# Edits to an antibody Fv against a nuclear transport factor 2 family protein

Target, a nuclear transport factor 2 family protein from Pseudomonadota: MQRTVHDYLKALEAGDADKAASLFIPDGWVESPFLGRLPVRQFIKKVAESSKGTKLTVHDVLVSAEGHLRAVAYYLYDWRLKDGSRVAFDCADVFNFDPSSGRIQSIVLVYDTHPVRGVVESKYP

Starting Fv: VH: EVQLVESGGGLVQPGGSLRLSCAASGFTSSLYVWHWVRQAPGKGLEWVASIFPLFDVTSYADSVKGRFTISADTSKNTAYLQMNSLRAEDTAVYYCARTGNVLTELRTALVYWGQGTLVTVSS VL: DIQMTQSPSSLSASVGDRVTITCRASQSIGNYLAWYQQKPGKAPKLLIYSASSLQSGVPSRFSGSRSGTDFTLTISSLQPEDFATYYCQQGYRSVTILTFGQGTKVEIK

Binder residues are labelled heavy or light, and all others belong to the target. Numbering is sequential along each chain. The structures and outcomes were all computed, and none was confirmed by experiment.

The site was a largely hydrophobic patch around F34, W79, L81, V87 and F89. In the starting design, heavy L54 and heavy F55 of CDR-H2 lay against strand residue W79 and helix residue S50. In CDR-H3, heavy L103 covered F34, V87 and F89, while heavy R107 hydrogen-bonded to Y111. CDR-H1 reached L81 and D83, and CDR-L3 met the loop at P33 and F34. Each variant was made from, and compared with, the best design so far, called the incumbent.

(1) The first variant combined heavy L103→I and heavy L106→Y in CDR-H3. The first leucine rested on F34, V87 and F89, and the second had no stable contact. The model estimated that binding was about unchanged, so the starting design remained the incumbent. In a shifted pose, heavy I103 kept those partners and added W79, while heavy Y106 grazed T113 and P115. Exchanging similar aliphatic side chains probably preserved the hydrophobic packing.

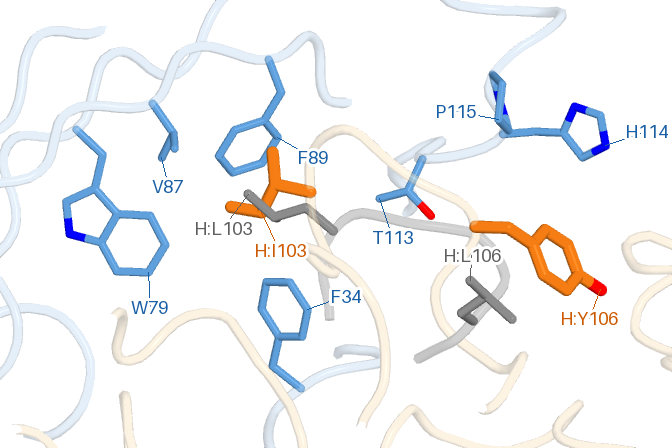
Heavy L103→I and heavy L106→Y are shown with target F34, W79, V87, F89, T113 and P115, with old side chains gray, new ones orange and target residues blue. Throughout, dashed lines are the polar contacts of just the one model drawn; the text follows the consensus of the predictions, so the two can differ.

(2) Heavy S30→I replaced a CDR-H1 serine hydrogen-bonded to D83, and light S94→R replaced a CDR-L3 serine that brushed P33. The predicted call was enhanced binding, and this variant became the incumbent. Heavy I30 lay along L81, K82 and D83, and light R94 reached L35 and G36. K82 also gained a hydrogen bond to the heavy P53 backbone and a salt bridge with heavy D56. Broader packing and these bonds plausibly outweighed the lost serine bonds, though neither edit was tested alone.

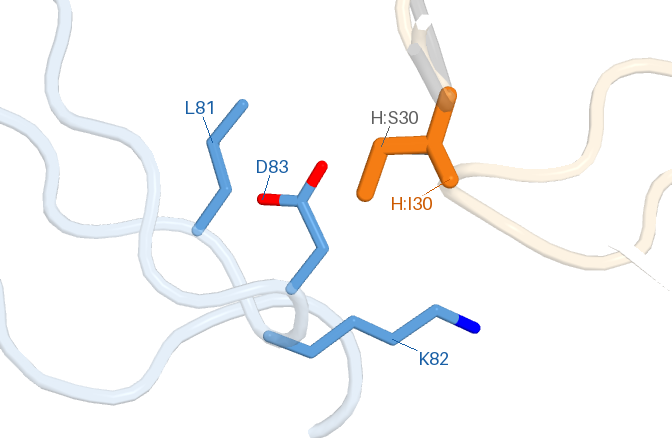
Heavy S30→I is shown with target L81, K82 and D83.

(3) Heavy T104→Q was combined with light R94→V and light V95→W. The threonine had grazed T113, the arginine lay on L35 and G36, and the valine touched F34 while pairing its backbone with that of P33. On the target, this was a probable large impairment, and the incumbent stayed. Light W95 still engaged P33 and F34, but heavy Q104 and light V94 made no lasting contact, and heavy D56 lost its salt bridge. Valine may have been too short to reach L35 from light position 94.

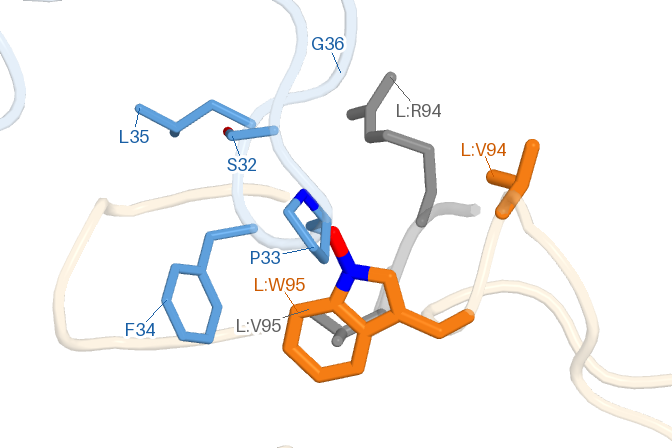
Light V95→W and light R94→V are shown with target P33, F34, L35 and G36.

(4) The edits were heavy S29→Y, heavy V102→A, heavy E105→P and light V95→P. The serine had skimmed D83, and the glutamate rested on T113 and H114. Both valines touched F34, with backbone hydrogen bonds from the heavy one to Y111 and the light one to P33. The model estimated that binding improved, and all the edits were carried forward. Heavy Y29 packed against L81, S85 and Y124, heavy F27 gained Y124, and heavy N101 bonded to the backbones of Y124 and P125. Heavy A102 kept the valine's contacts, whereas heavy P105 only grazed T113 and light P95, lacking an amide hydrogen, kept only F34. Engagement of the target's C-terminal tail was a likely source of the gain, although no edit was isolated.

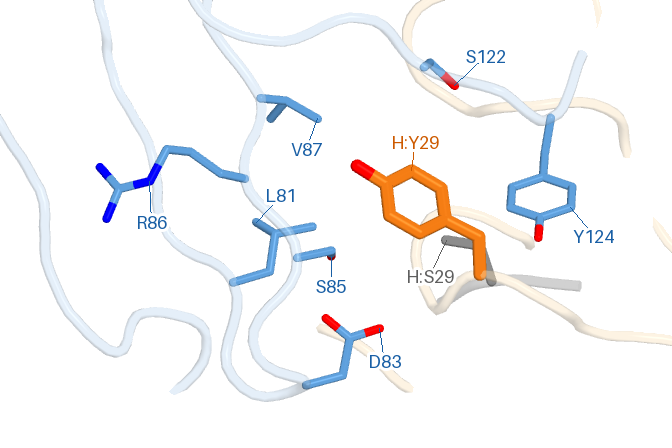
Heavy S29→Y is shown with target L81, D83, S85 and Y124.

(5) Heavy Y29→D, heavy F52→M and heavy D56→N altered CDR-H1 and CDR-H2. The tyrosine had contacted L81, S85 and Y124, the phenylalanine touched F34, and the aspartate paired with K82. The prediction was sharply reduced binding, so the edits were dropped. Heavy M52 still met F34, but heavy D29 had no stable partner and heavy N56 merely brushed K46. Y124 also lost its contacts with heavy F27 and heavy N101. Removing both aromatic packing near the tail and a charge pair probably accounted for the decline.

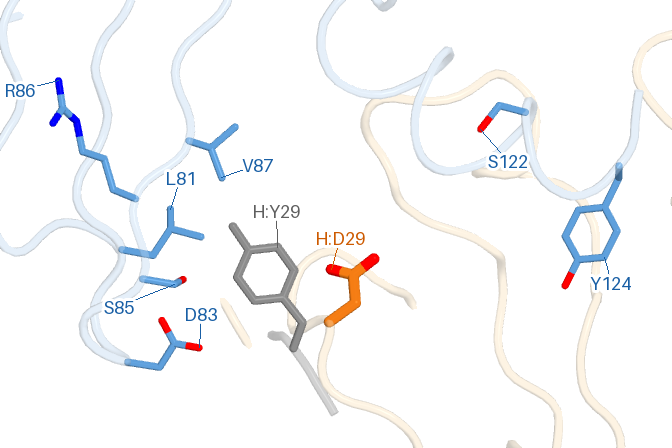
Heavy Y29→D is shown with target L81, S85 and Y124.

(6) This variant carried heavy F27→Y, heavy G100→N and heavy A102→Q. The phenylalanine had rested on Y124, the glycine grazed P125, and the alanine touched F34 and bonded through its backbone to Y111. Against the target, the set was a probable severe impairment and was not kept. The model could not place the Fv reliably, so no new contacts could be read. Larger polar side chains at two small CDR-H3 positions may have crowded the interface.

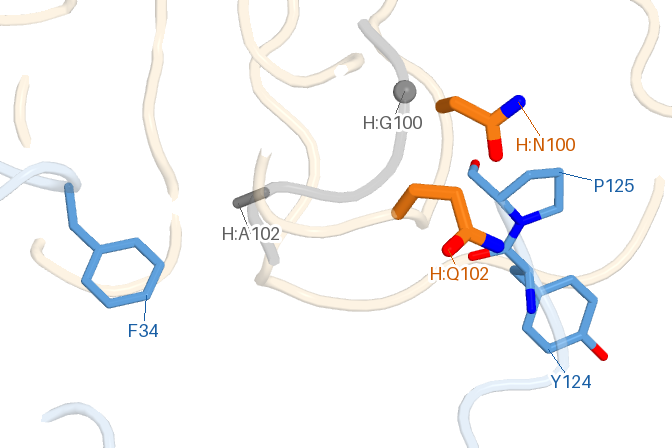
Heavy A102→Q and heavy G100→N are laid onto the incumbent's pose beside target F34, Y124 and P125.

(7) Heavy Y29→R, heavy V57→D and light R94→Y came next. The tyrosine had lain against L81, S85 and Y124, the valine against helix residue K46, and the arginine against L35 and G36. The model estimated that binding fell greatly, and the incumbent stood. In a shifted pose, heavy D57 formed a salt bridge with K46 and light Y94 met F34 and L35, but heavy R29 only skimmed D83. Heavy F27 lost Y124, heavy L54 lost L81, and heavy F55 lost its backbone bond to K46. The new charge pair apparently could not offset these losses.

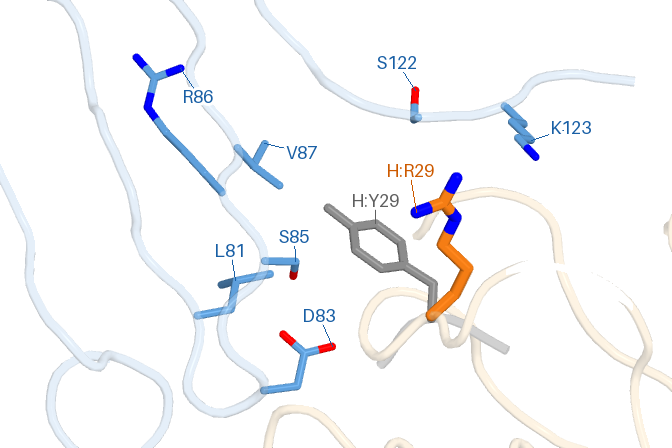
Heavy Y29→R is shown with target L81, D83 and S85.

(8) Heavy G100→P was joined by light R94→K and light I97→D. The glycine had brushed P125, the arginine contacted L35 and G36, and the isoleucine had no regular partner. The predicted call was stronger binding, making this the incumbent. The edited positions kept the same contacts, so these did not explain the gain. Elsewhere, heavy Y32 bonded to the P125 backbone, and heavy L103 reached V116 and took over the Y111 backbone bond from heavy A102, which also left F34. Proline may have reshaped CDR-H3, but its contribution was not separated.

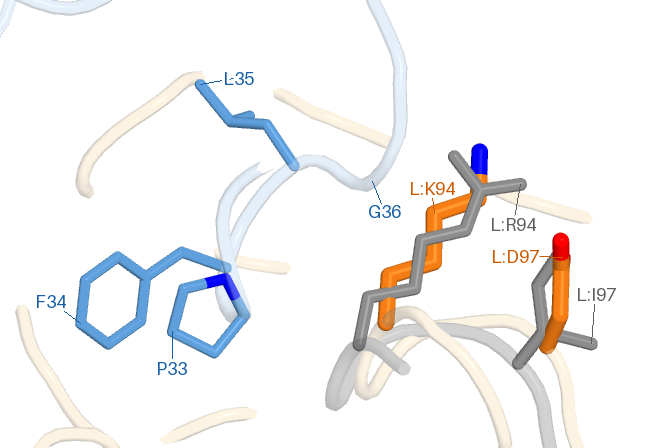
Light R94→K and light I97→D are shown with target P33, F34, L35 and G36.

(9) The edits were heavy Y29→S, heavy T99→I, heavy N101→G and heavy P105→Y. In the incumbent, the tyrosine packed against Y124, the asparagine grazed it, the proline met T113 and R117, and the threonine made no lasting contact. On the target, this was a probable large impairment, and it was discarded. No reliable pose emerged. Removing the ring beside Y124 and loosening CDR-H3, by adding a glycine and removing a proline, were possible causes.

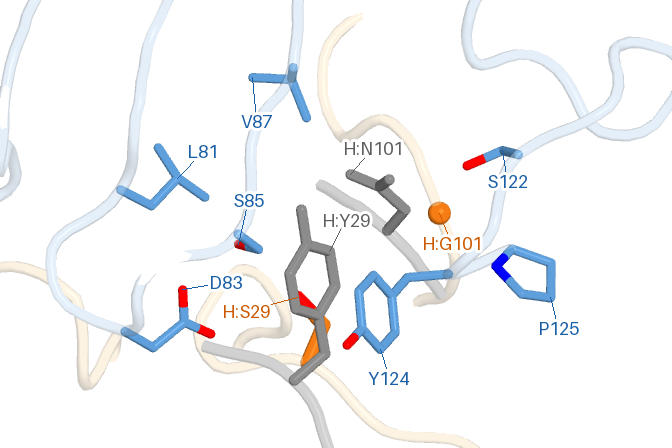
Heavy Y29→S and heavy N101→G are laid onto the incumbent's pose beside target L81, S122, Y124 and P125.

(10) Heavy L54→S, heavy L103→V and heavy R107→V were tested together. Heavy L54 had covered S50, W79 and L81, and heavy L103 covered F34, V87, F89, Y111 and V116. Heavy R107 lay on P33 and F34 and hydrogen-bonded to Y111. The model estimated that binding was greatly diminished, leaving the incumbent in place. The pose was too uncertain to interpret. Every edit shortened a side chain, which probably left the hydrophobic patch poorly covered.

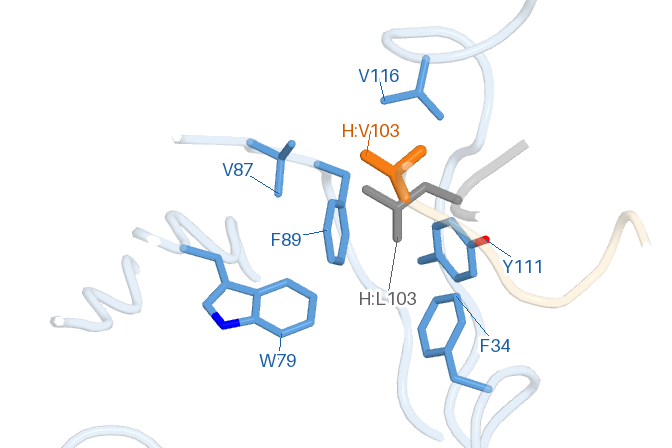
Heavy L103→V is laid onto the incumbent's pose beside target F34, V87, F89 and Y111.

(11) Heavy L31→M and heavy T104→R replaced residues resting on L81 and V116, respectively. Light R93→P replaced an arginine that paired with E31 but sat near the positive R37. The prediction was enhanced binding, and the variant became the incumbent. Heavy M31 reached W79, light P93 settled on G36, and heavy R104 lightly touched Y111 and P125. Heavy F27 gained P125, while heavy L103 lost V116. Relief of charge repulsion, or flexible methionine packing against the tryptophan, may have outweighed the lost salt bridge.

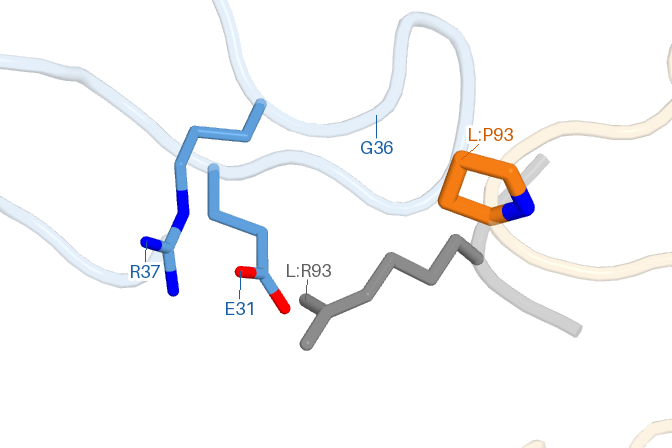
Light R93→P is shown with target E31, G36 and R37.

(12) Heavy F27→Y and heavy I30→Y both lay in CDR-H1. The phenylalanine had contacted Y124 and P125, and the isoleucine L81, K82 and D83. Against the target, the pair was a probable major impairment and was not retained. Heavy Y27 now met K123 and Y124, and heavy Y30 lacked the L81 contact. Despite some new contacts elsewhere, heavy L54 also lost L81, heavy L103 lost F34, and heavy P53 lost its bond to K82. The bulkier side chains may have disturbed the central packing.

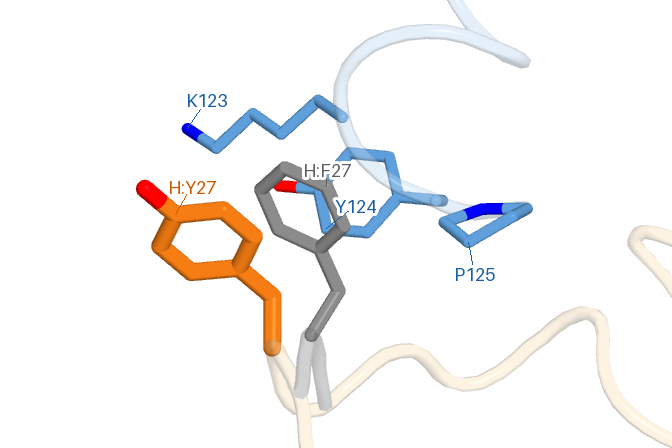
Heavy F27→Y is shown with target K123, Y124 and P125.

(13) This variant combined heavy Y29→W, heavy Y32→F and heavy P53→E. Heavy Y29 had touched L81 and Y124, heavy Y32 bonded to the P125 backbone, and the proline's backbone bonded to K82. The model estimated far weaker binding, so the incumbent remained. Heavy E53 kept its bond, but heavy W29 retained only Y124, and heavy F32, lacking the hydroxyl, had no stable contact. Aromatic character alone seemed insufficient here, although losing the proline's rigidity could also have mattered.

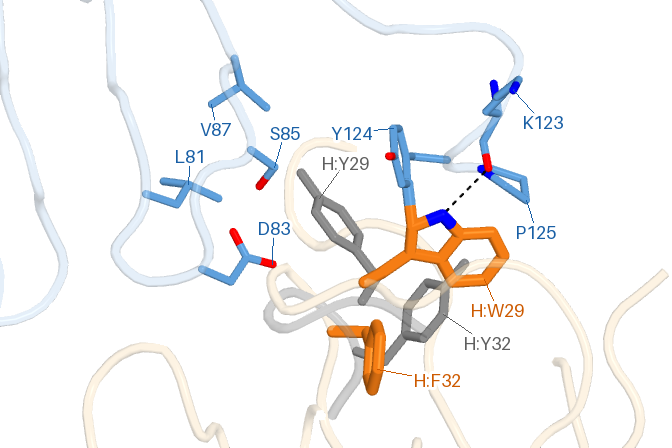
Heavy Y29→W and heavy Y32→F are shown with target L81, Y124 and P125.

(14) Heavy Y29→L changed the residue touching L81 and Y124, and heavy L103→W changed the one against F34, V87, F89 and Y111. The predicted call was greatly reduced binding, and neither edit was kept. The model found no dependable pose. Tryptophan may have been too large for the leucine's space, and the loss of the tyrosine ring may have added to the cost.

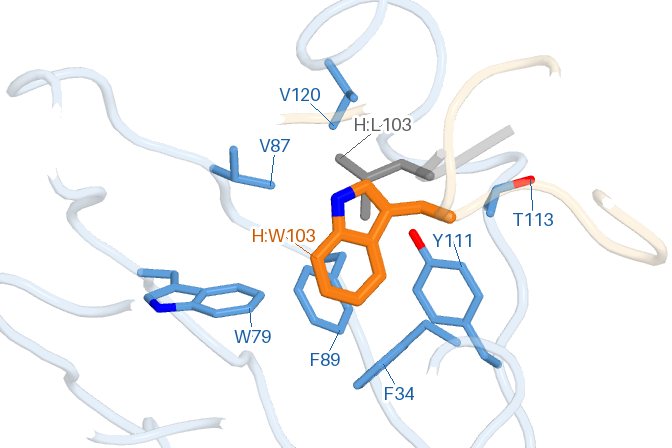
Heavy L103→W is shown with target F34, W79, V87, F89 and Y111.

The best design was variant 11, which also carried the edits retained from variants 2, 4 and 8. It had a confidently modelled interface and was predicted to bind far better than the start.

Final Fv: VH: EVQLVESGGGLVQPGGSLRLSCAASGFTYIMYVWHWVRQAPGKGLEWVASIFPLFDVTSYADSVKGRFTISADTSKNTAYLQMNSLRAEDTAVYYCARTPNALRPLRTALVYWGQGTLVTVSS VL: DIQMTQSPSSLSASVGDRVTITCRASQSIGNYLAWYQQKPGKAPKLLIYSASSLQSGVPSRFSGSRSGTDFTLTISSLQPEDFATYYCQQGYPKPTDLTFGQGTKVEIK

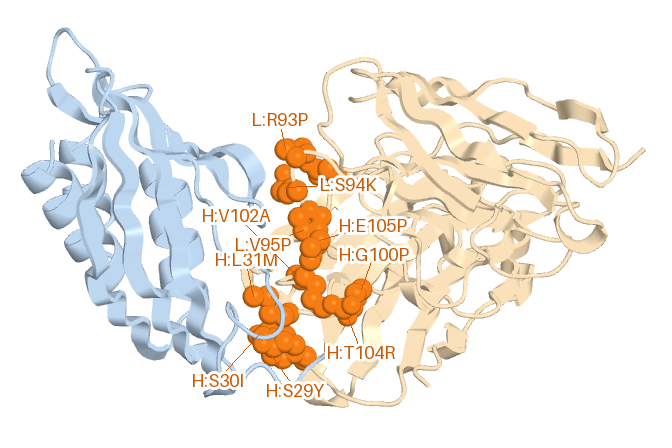
The final complex is shown with the target pale blue, the binder pale orange and side chains that differ from the start as orange spheres.

The predictions favored close hydrophobic coverage of F34, W79, L81, V87 and F89, supplied mainly by heavy F52, heavy L54, heavy F55 and a medium aliphatic residue, leucine or isoleucine, at heavy position 103. Around this center they favored heavy I30 along L81 to D83, heavy M31 on W79, acidic heavy D56 opposite K82, and heavy R107 bonded to Y111. The target's tail was held by the rings of heavy F27 and heavy Y29 and by hydrogen bonds from heavy Y32 and heavy N101. Along F34 to G36, the favored arrangement was a long basic residue at light position 94 between prolines.

Because edits came in groups, these preferences remained inferences. The predictions argued against replacing heavy Y29, putting valine or tryptophan at heavy position 103, removing the heavy D56 charge or heavy Y32 hydroxyl, and gaining peripheral contacts at the expense of the hydrophobic center.